# Designing a minibinder against a DUF961 domain-containing protein

The target is a DUF961 domain-containing protein from Bacillota.

Target sequence: MELKFVVPNMEKTFGNLEYAGENEVVQRRINGRMTAVSRSYNLYSDVQRADDIIVVLPAEAGEKHFQPEQKVKLINPRITAEGYKIGTRGFTNYILLADDMLPAENK

Starting binder: SNSKTLEVEIESPDEDSEEVKEFRAKIKELKQTIKGKSFKEIIADLLKIVQQFPNIRVVGITNN

A model of the two together, with the target as the first chain:
């Protein structure tokens, strides 16, 4: 089944985003080599202060090396579901995707 | 403030359809349960609803 996306209002839902470090690199074997497919990063939102936010970027966005608490913005942000199971029960989680992550201007 | 809000913007081929009416009823029900829920919990509940409605696109959400 094709993924359905919901598009967040970034300003009202997440406010200012700050870089909080690397999370995970997903790799796959392609032509005998382990190749990065996506990279995820931890972010802090000044609106969703109780939640750690993880964004997943495609590998073509490159490695991101921001300073802690550096303000960032997302390009083409969208949210989709990720299913997982514990025993025979299915659970739904969300994934925040973006095409890229760039420094945000401080106005 | 002690309250959270959830706003959901959609696009549909027929905004007067029973599909849209049912969707909006489920969103209204969800809004009544969001007190004390984290963003993670709210968005997970929303996504379960969205998956039930093939002709509705959610083009904007606000949660604050």
């Amino acid at each position: 089944m094709e993924l359905k996306f919901v598009v967040p209002n970034m300003e009202k839902t997440f406010g200012n985003l700050e870089y909080a470090g690397e999370n995970e690199v997903v790799q796959r074997r392609i032509n005998g080599r382990m190749t990065a497919v996506s990279r995820s990063y931890n972010l802090y939102s000044d609106v969703q202060r109780a939640d750690d936010i993880i964004v997943v970027l495609p590998a073509e966005a490159g490695e991101k090396h921001f300073q802690p608490e550096q303000k960032v913005k997302l390009i083409n942000p969208r949210i989709t579901a990720e299913g997982y199971k514990i025993g025979t029960r299915g659970f739904t989680n969300y994934i925040l995707l973006a095409d890229d992550m760039l420094p945000a201007e401080n106005k | 403030s002690n309250s959270k809000t959830l706003e959901v913007e959609i696009e549909s081929p027929d905004e007067d359809s029973e599909e849209v009416k049912e969707f909006r009823a489920k969103i209204k029900e969800l809004k009544q349960t969001i007190k004390g829920k984290s963003f993670k919990e709210i968005i997970a509940d929303l996504l379960k609803i969205v998956q039930q409605f093939p002709n509705i696109r959610v083009v904007g959400i606000t949660n604050n």

All structures here are modeled, and every effect on binding is a prediction drawn from them, not a measurement.

## 1. K4R and F39Y

Binder K4, in a loop, only grazes target Q48. F39, on the binder's second helix, packs against target T13, F14, Q48 and Y94 and makes a backbone hydrogen bond with D51.

The two mutations are predicted to destabilize the complex, so the starting design remains the template, the best design so far. R4 is just as peripheral, while Y39 keeps the packing but loses the D51 bond. The added hydroxyl may fit poorly, though neither mutation is tested alone.

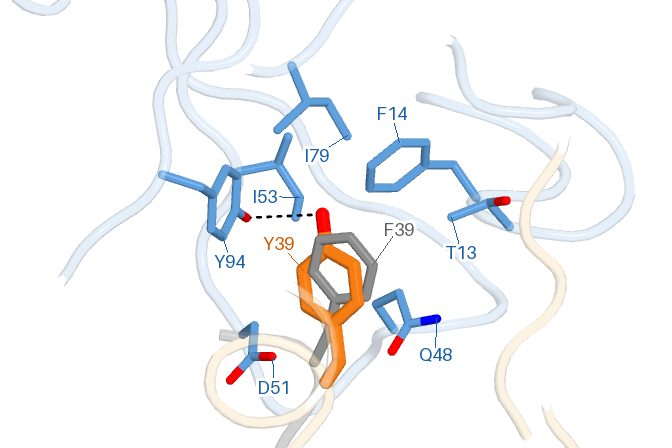
F39Y near target T13, F14, Q48, D51 and Y94, with the old side chain in gray, the new one in orange and target residues in blue. Here and below, any dashes link polar atoms that lie close in one sampled model; the text follows the consensus of the predictions, so the two can differ.

## 2. I61F

I61, on the binder's second strand, pairs with the backbone of target V7 and N9, hydrogen-bonds to T13 through its backbone and touches P8.

This candidate is expected to enhance affinity greatly and becomes the template. F61 preserves those interactions and also reaches target V6, V7 and I79. The ring probably fills hydrophobic space that isoleucine leaves open.

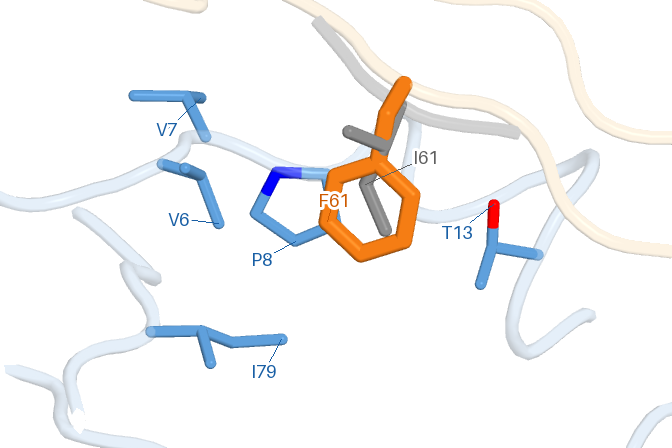
I61F among target V6, V7, P8, T13 and I79.

## 3. Q51E

Binder Q51, on the second helix, brushes target K4.

Predicted affinity is essentially unchanged, and the template stays. E51 holds no steady contact with the target. A carboxylate could in principle pair with the lysine, but no salt bridge appears.

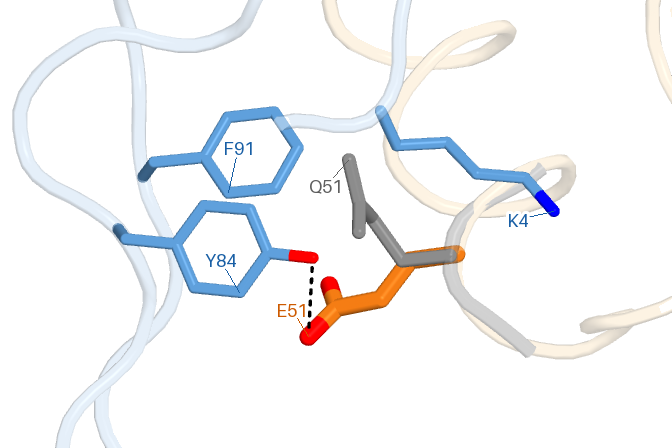
Q51E near target K4, Y84 and F91.

## 4. K48S

Binder K48, also on the second helix, rests against target T92.

The mutation is predicted to leave the complex about as stable, and it is not kept. S48 only skims target G90 and F91. Elsewhere, binder Q51 picks up target F91, while binder L47 loses target Y94. The lysine's contact appears dispensable.

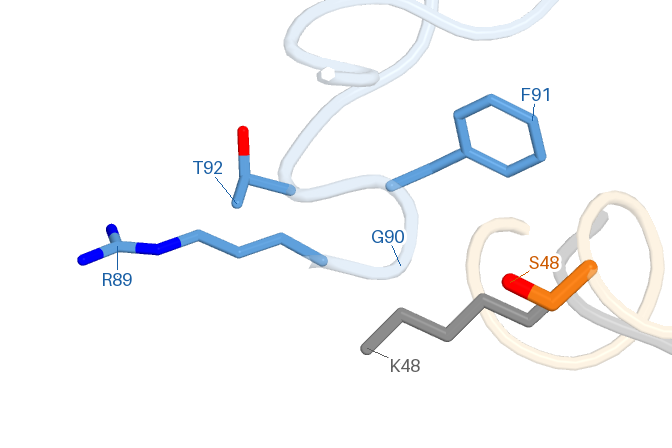
K48S beside target G90, F91 and T92.

## 5. I56H and F61W

Binder I56, in the loop before the second strand, makes a backbone hydrogen bond with target K4. Binder F61 packs against target V6, V7, P8 and I79.

A large reduction in affinity is expected, and both mutations are discarded. H56 keeps its bond. W61 adds packing against target T13 but loses both packing and backbone pairing with V7. Tryptophan may be bulky enough to pry the strands apart, although H56 could share the blame.

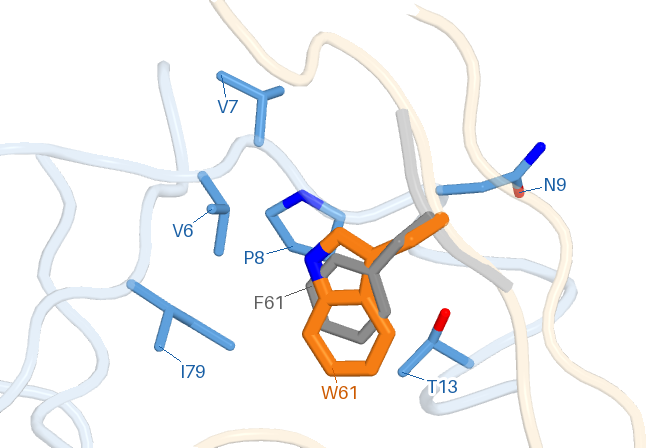
F61W among target V6, V7, P8, N9, T13 and I79.

## 6. S12A and F61I

Binder S12 lies in a loop with no lasting target contact. F61, which here reverts to the starting residue, covers target V6, V7, P8 and I79.

This pair is predicted to destabilize the complex, leaving the template in place. A12 stays off the interface. I61 touches target V6 and P8 but no longer packs against V7 or I79, and binder V58 loses its backbone pairing with V7. Removing the ring is the likely cause, consistent with candidate 2.

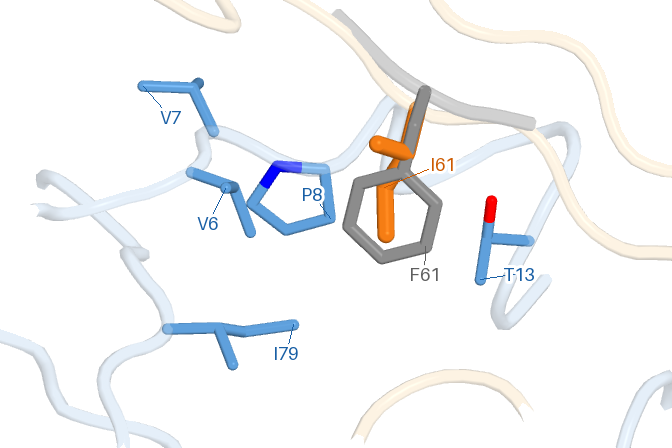
F61I with target V6, V7, P8, T13 and I79.

## 7. K40Y and L47Y

Both positions are on the binder's second helix. K40 leans on target Y94, and L47 nestles among target V6, I79, T80, A81 and Y94.

The candidate is expected to reduce affinity sharply and is set aside. Y40 shifts to target D51 and bonds to the D52 backbone. Y47 gains target K4 but loses I79, and binder F39 parts from target Y94. Two bulky rings may disturb how the helix sits, but their effects cannot be separated.

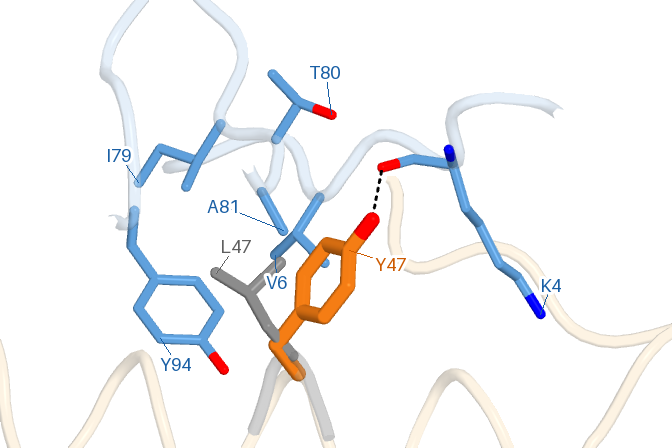
L47Y among target K4, V6, I79, T80, A81 and Y94.

## 8. K48S and G60N

Binder K48 touches target T92. G60, on the binder's second strand, offers only backbone pairing with target V7.

Together the mutations are predicted to stabilize the complex, and both enter the template. S48 has no steady contact. N60 keeps the pairing, packs against target N9 and hydrogen-bonds to its backbone, while binder K40 gains a bond to target N93. Because K48S alone was neutral, the asparagine probably supplies the benefit by adding a polar link beside the paired strands.

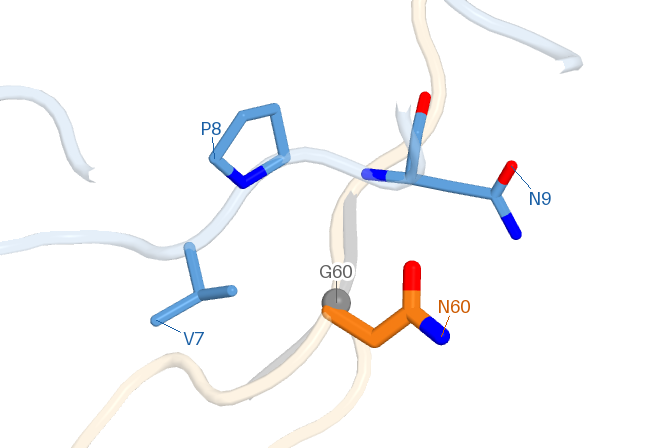
G60N alongside target V7, P8 and N9.

## 9. F39W

Binder F39 sits against target T13, F14, Q48 and Y94.

Tryptophan here is predicted to destabilize the complex severely, so phenylalanine stays. W39 trades target T13 for I53. Along the same helix, binder K40 loses target N93 and binder I43 exchanges target Y94 for I79. The site seems sized for a plain phenyl ring, with a larger group displacing its neighbors.

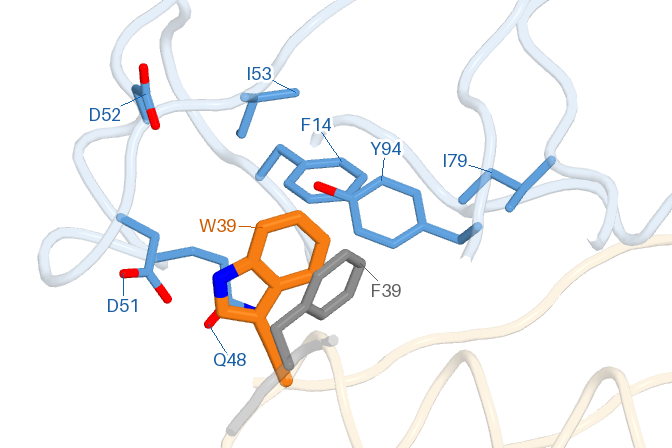
F39W near target F14, Q48, I53 and Y94.

## 10. V58A

V58, on the binder's second strand, packs against target V6 and pairs with the V7 backbone.

The smaller residue is expected to reduce affinity and is not adopted. A58 retains both interactions, but binder N60 loses its packing and hydrogen bond with target N9. Alanine buries less surface and favors strands less than valine does, which may loosen this segment.

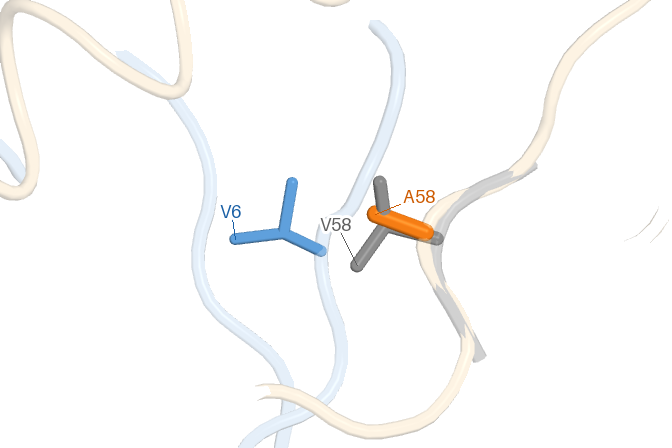
V58A opposite target V6.

## 11. V58I

Binder V58, with its contacts to target V6 and V7, now gains a carbon.

No appreciable change in affinity is expected, and the template keeps valine. I58 makes the same contacts, though binder V50 loses target V6 and binder N60 loses its pairing with target V7. Either beta-branched hydrophobic residue apparently serves, with no reward for extra bulk.

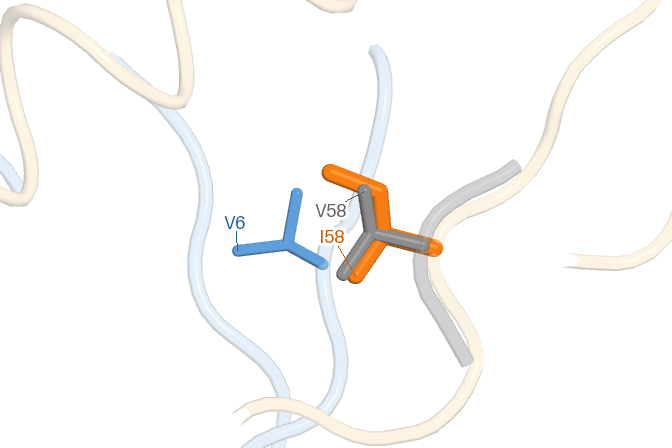
V58I next to target V6.

## 12. V58R and F61A

Binder V58 and F61 both touch target V6, and F61 extends over V7, P8 and I79.

The complex is predicted to be strongly destabilized, and neither mutation is retained. R58 has no stable target contact. A61 still pairs with the backbone of target V7 and N9 but loses all its packing and the T13 bond. Backbone pairing seems insufficient without hydrophobic side chains, though each mutation's share is unknown.

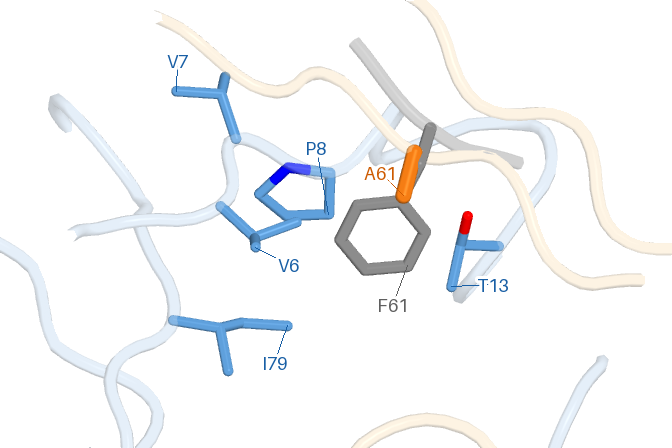
F61A facing target V6, V7, P8, T13 and I79.

## 13. L47E

In the current template, binder L47 contacts target V6, I79, T80 and A81.

Glutamate is expected to reduce affinity drastically, so the template is unchanged. The model cannot place this candidate on the target reliably, leaving its contacts unknown. Burying a charge on a mostly nonpolar patch would be costly, which plausibly explains the result.

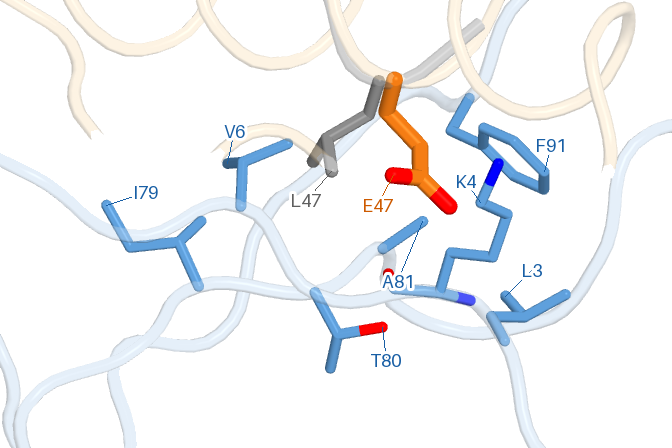
L47E laid onto the template's pose, near target V6, I79, T80 and A81.

## 14. S38D and F39Y

Binder S38, in the loop before the second helix, lightly touches target D51. Binder F39 packs against target T13, F14, Q48 and Y94.

These mutations are predicted to destabilize the complex and are dropped. D38 makes no steady contact, and Y39 swaps target T13 for I53 and hydrogen-bonds to Y94. Binder K40 forms a salt bridge with target D51 but leaves N93. The new polar bonds apparently fail to compensate. Tyrosine may fit poorly, as suspected in candidate 1, or D38 may be repelled by target D51.

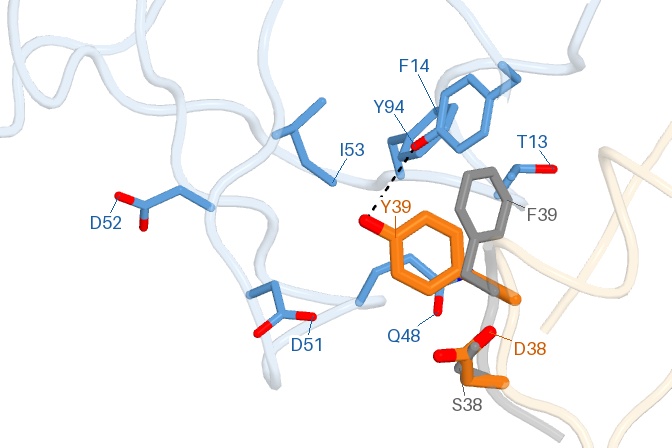
S38D and F39Y near target T13, F14, Q48, D51, I53 and Y94.

## 15. Q51E and N64Q

Binder Q51 now packs against target L3 and K4 and bonds to the K4 backbone. N64, the binder's C-terminal residue, bonds to the backbone of target K12.

Expected affinity stays about level, and the template stands. E51 loses its contacts, while Q64 packs against K12 in place of the hydrogen bond. The lost interactions may be too exposed to contribute much.

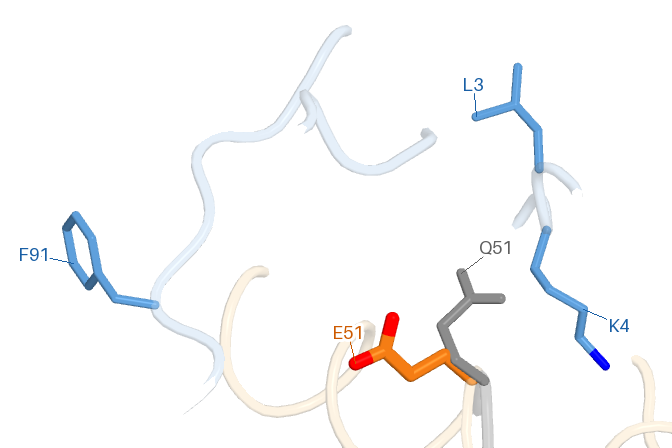
Q51E beside target L3, K4 and F91.

## 16. A44I and T62I

A44, on the binder's second helix, has no steady target contact. T62, on its second strand, touches target K12.

The pair is expected to enhance affinity and is carried into the template. I44 reaches target N93, and I62 packs against both N9 and K12. Binder I43 regains target I79, while binder K40 gives up its hydrogen bond to N93. The isoleucines probably help by covering more surface, even on polar residues, but neither can be credited individually.

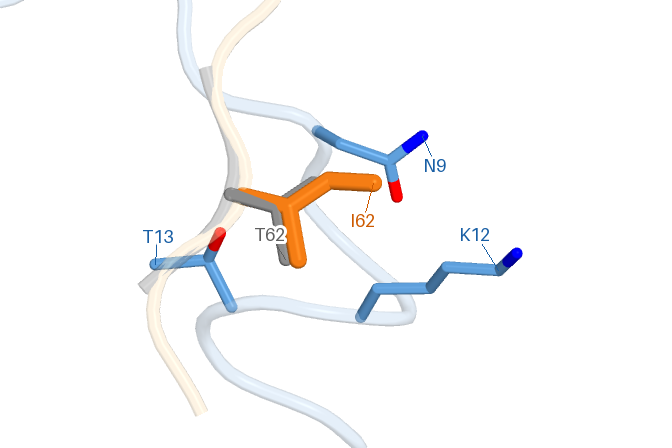
T62I near target N9, K12 and T13.

## 17. Q51E

In this template, binder Q51 lies against target K4 and F91.

The complex is predicted to be neither stabilized nor destabilized, so glutamine stays. E51 keeps only F91, which binder L47 now also touches. Once again, the negative charge finds no partner.

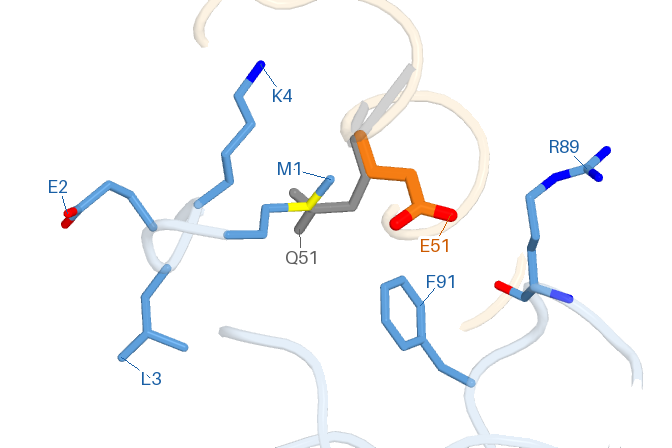
Q51E near target K4, R89 and F91.

## The best design

Candidate 16 is the best overall, carrying A44I, K48S, G60N, I61F and T62I. Its interface is modeled with confidence, and it is expected to enhance affinity greatly over the starting design.

Final binder: SNSKTLEVEIESPDEDSEEVKEFRAKIKELKQTIKGKSFKEIIIDLLSIVQQFPNIRVVNFINN

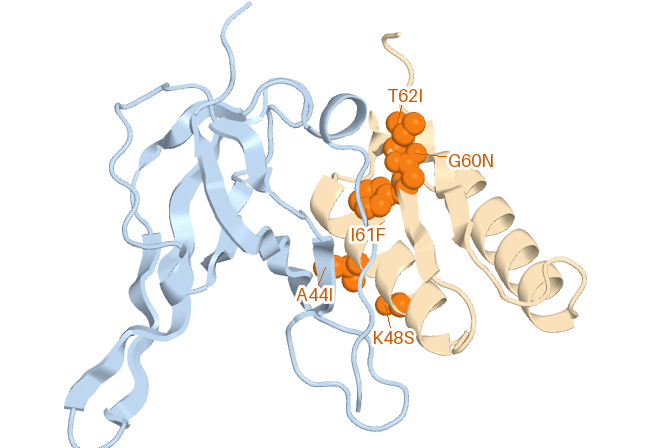
The final complex, with the target in pale blue, the binder in pale orange and side chains that differ from the start as orange spheres.

## What the target wants

The predictions favor a binder strand paired with the backbone of target V7 and N9 and backed by hydrophobic side chains. Binder position 61 does best with phenylalanine, spanning target V6, V7, P8 and I79, and position 58 needs a branched residue such as valine or isoleucine against V6. Asparagine at 60 and isoleucine at 62 extend contact to target N9 and K12, although each arrived with a second mutation.

On the binder's helix, the models favor phenylalanine at 39 against target T13, F14, Q48 and Y94, and leucine at 47 on the patch formed by target V6, I79, T80 and A81. Binder I43 and I44 add packing between them, while positions 48 and 51 tolerate the polar replacements tried.

The predictions argue against a charge at binder position 47, tryptophan at 39 and alanine at 58. Tyrosine at 39, 40 or 47, arginine at 58, and tryptophan or alanine at 61 also look unfavorable, though each was seen only in a double mutant.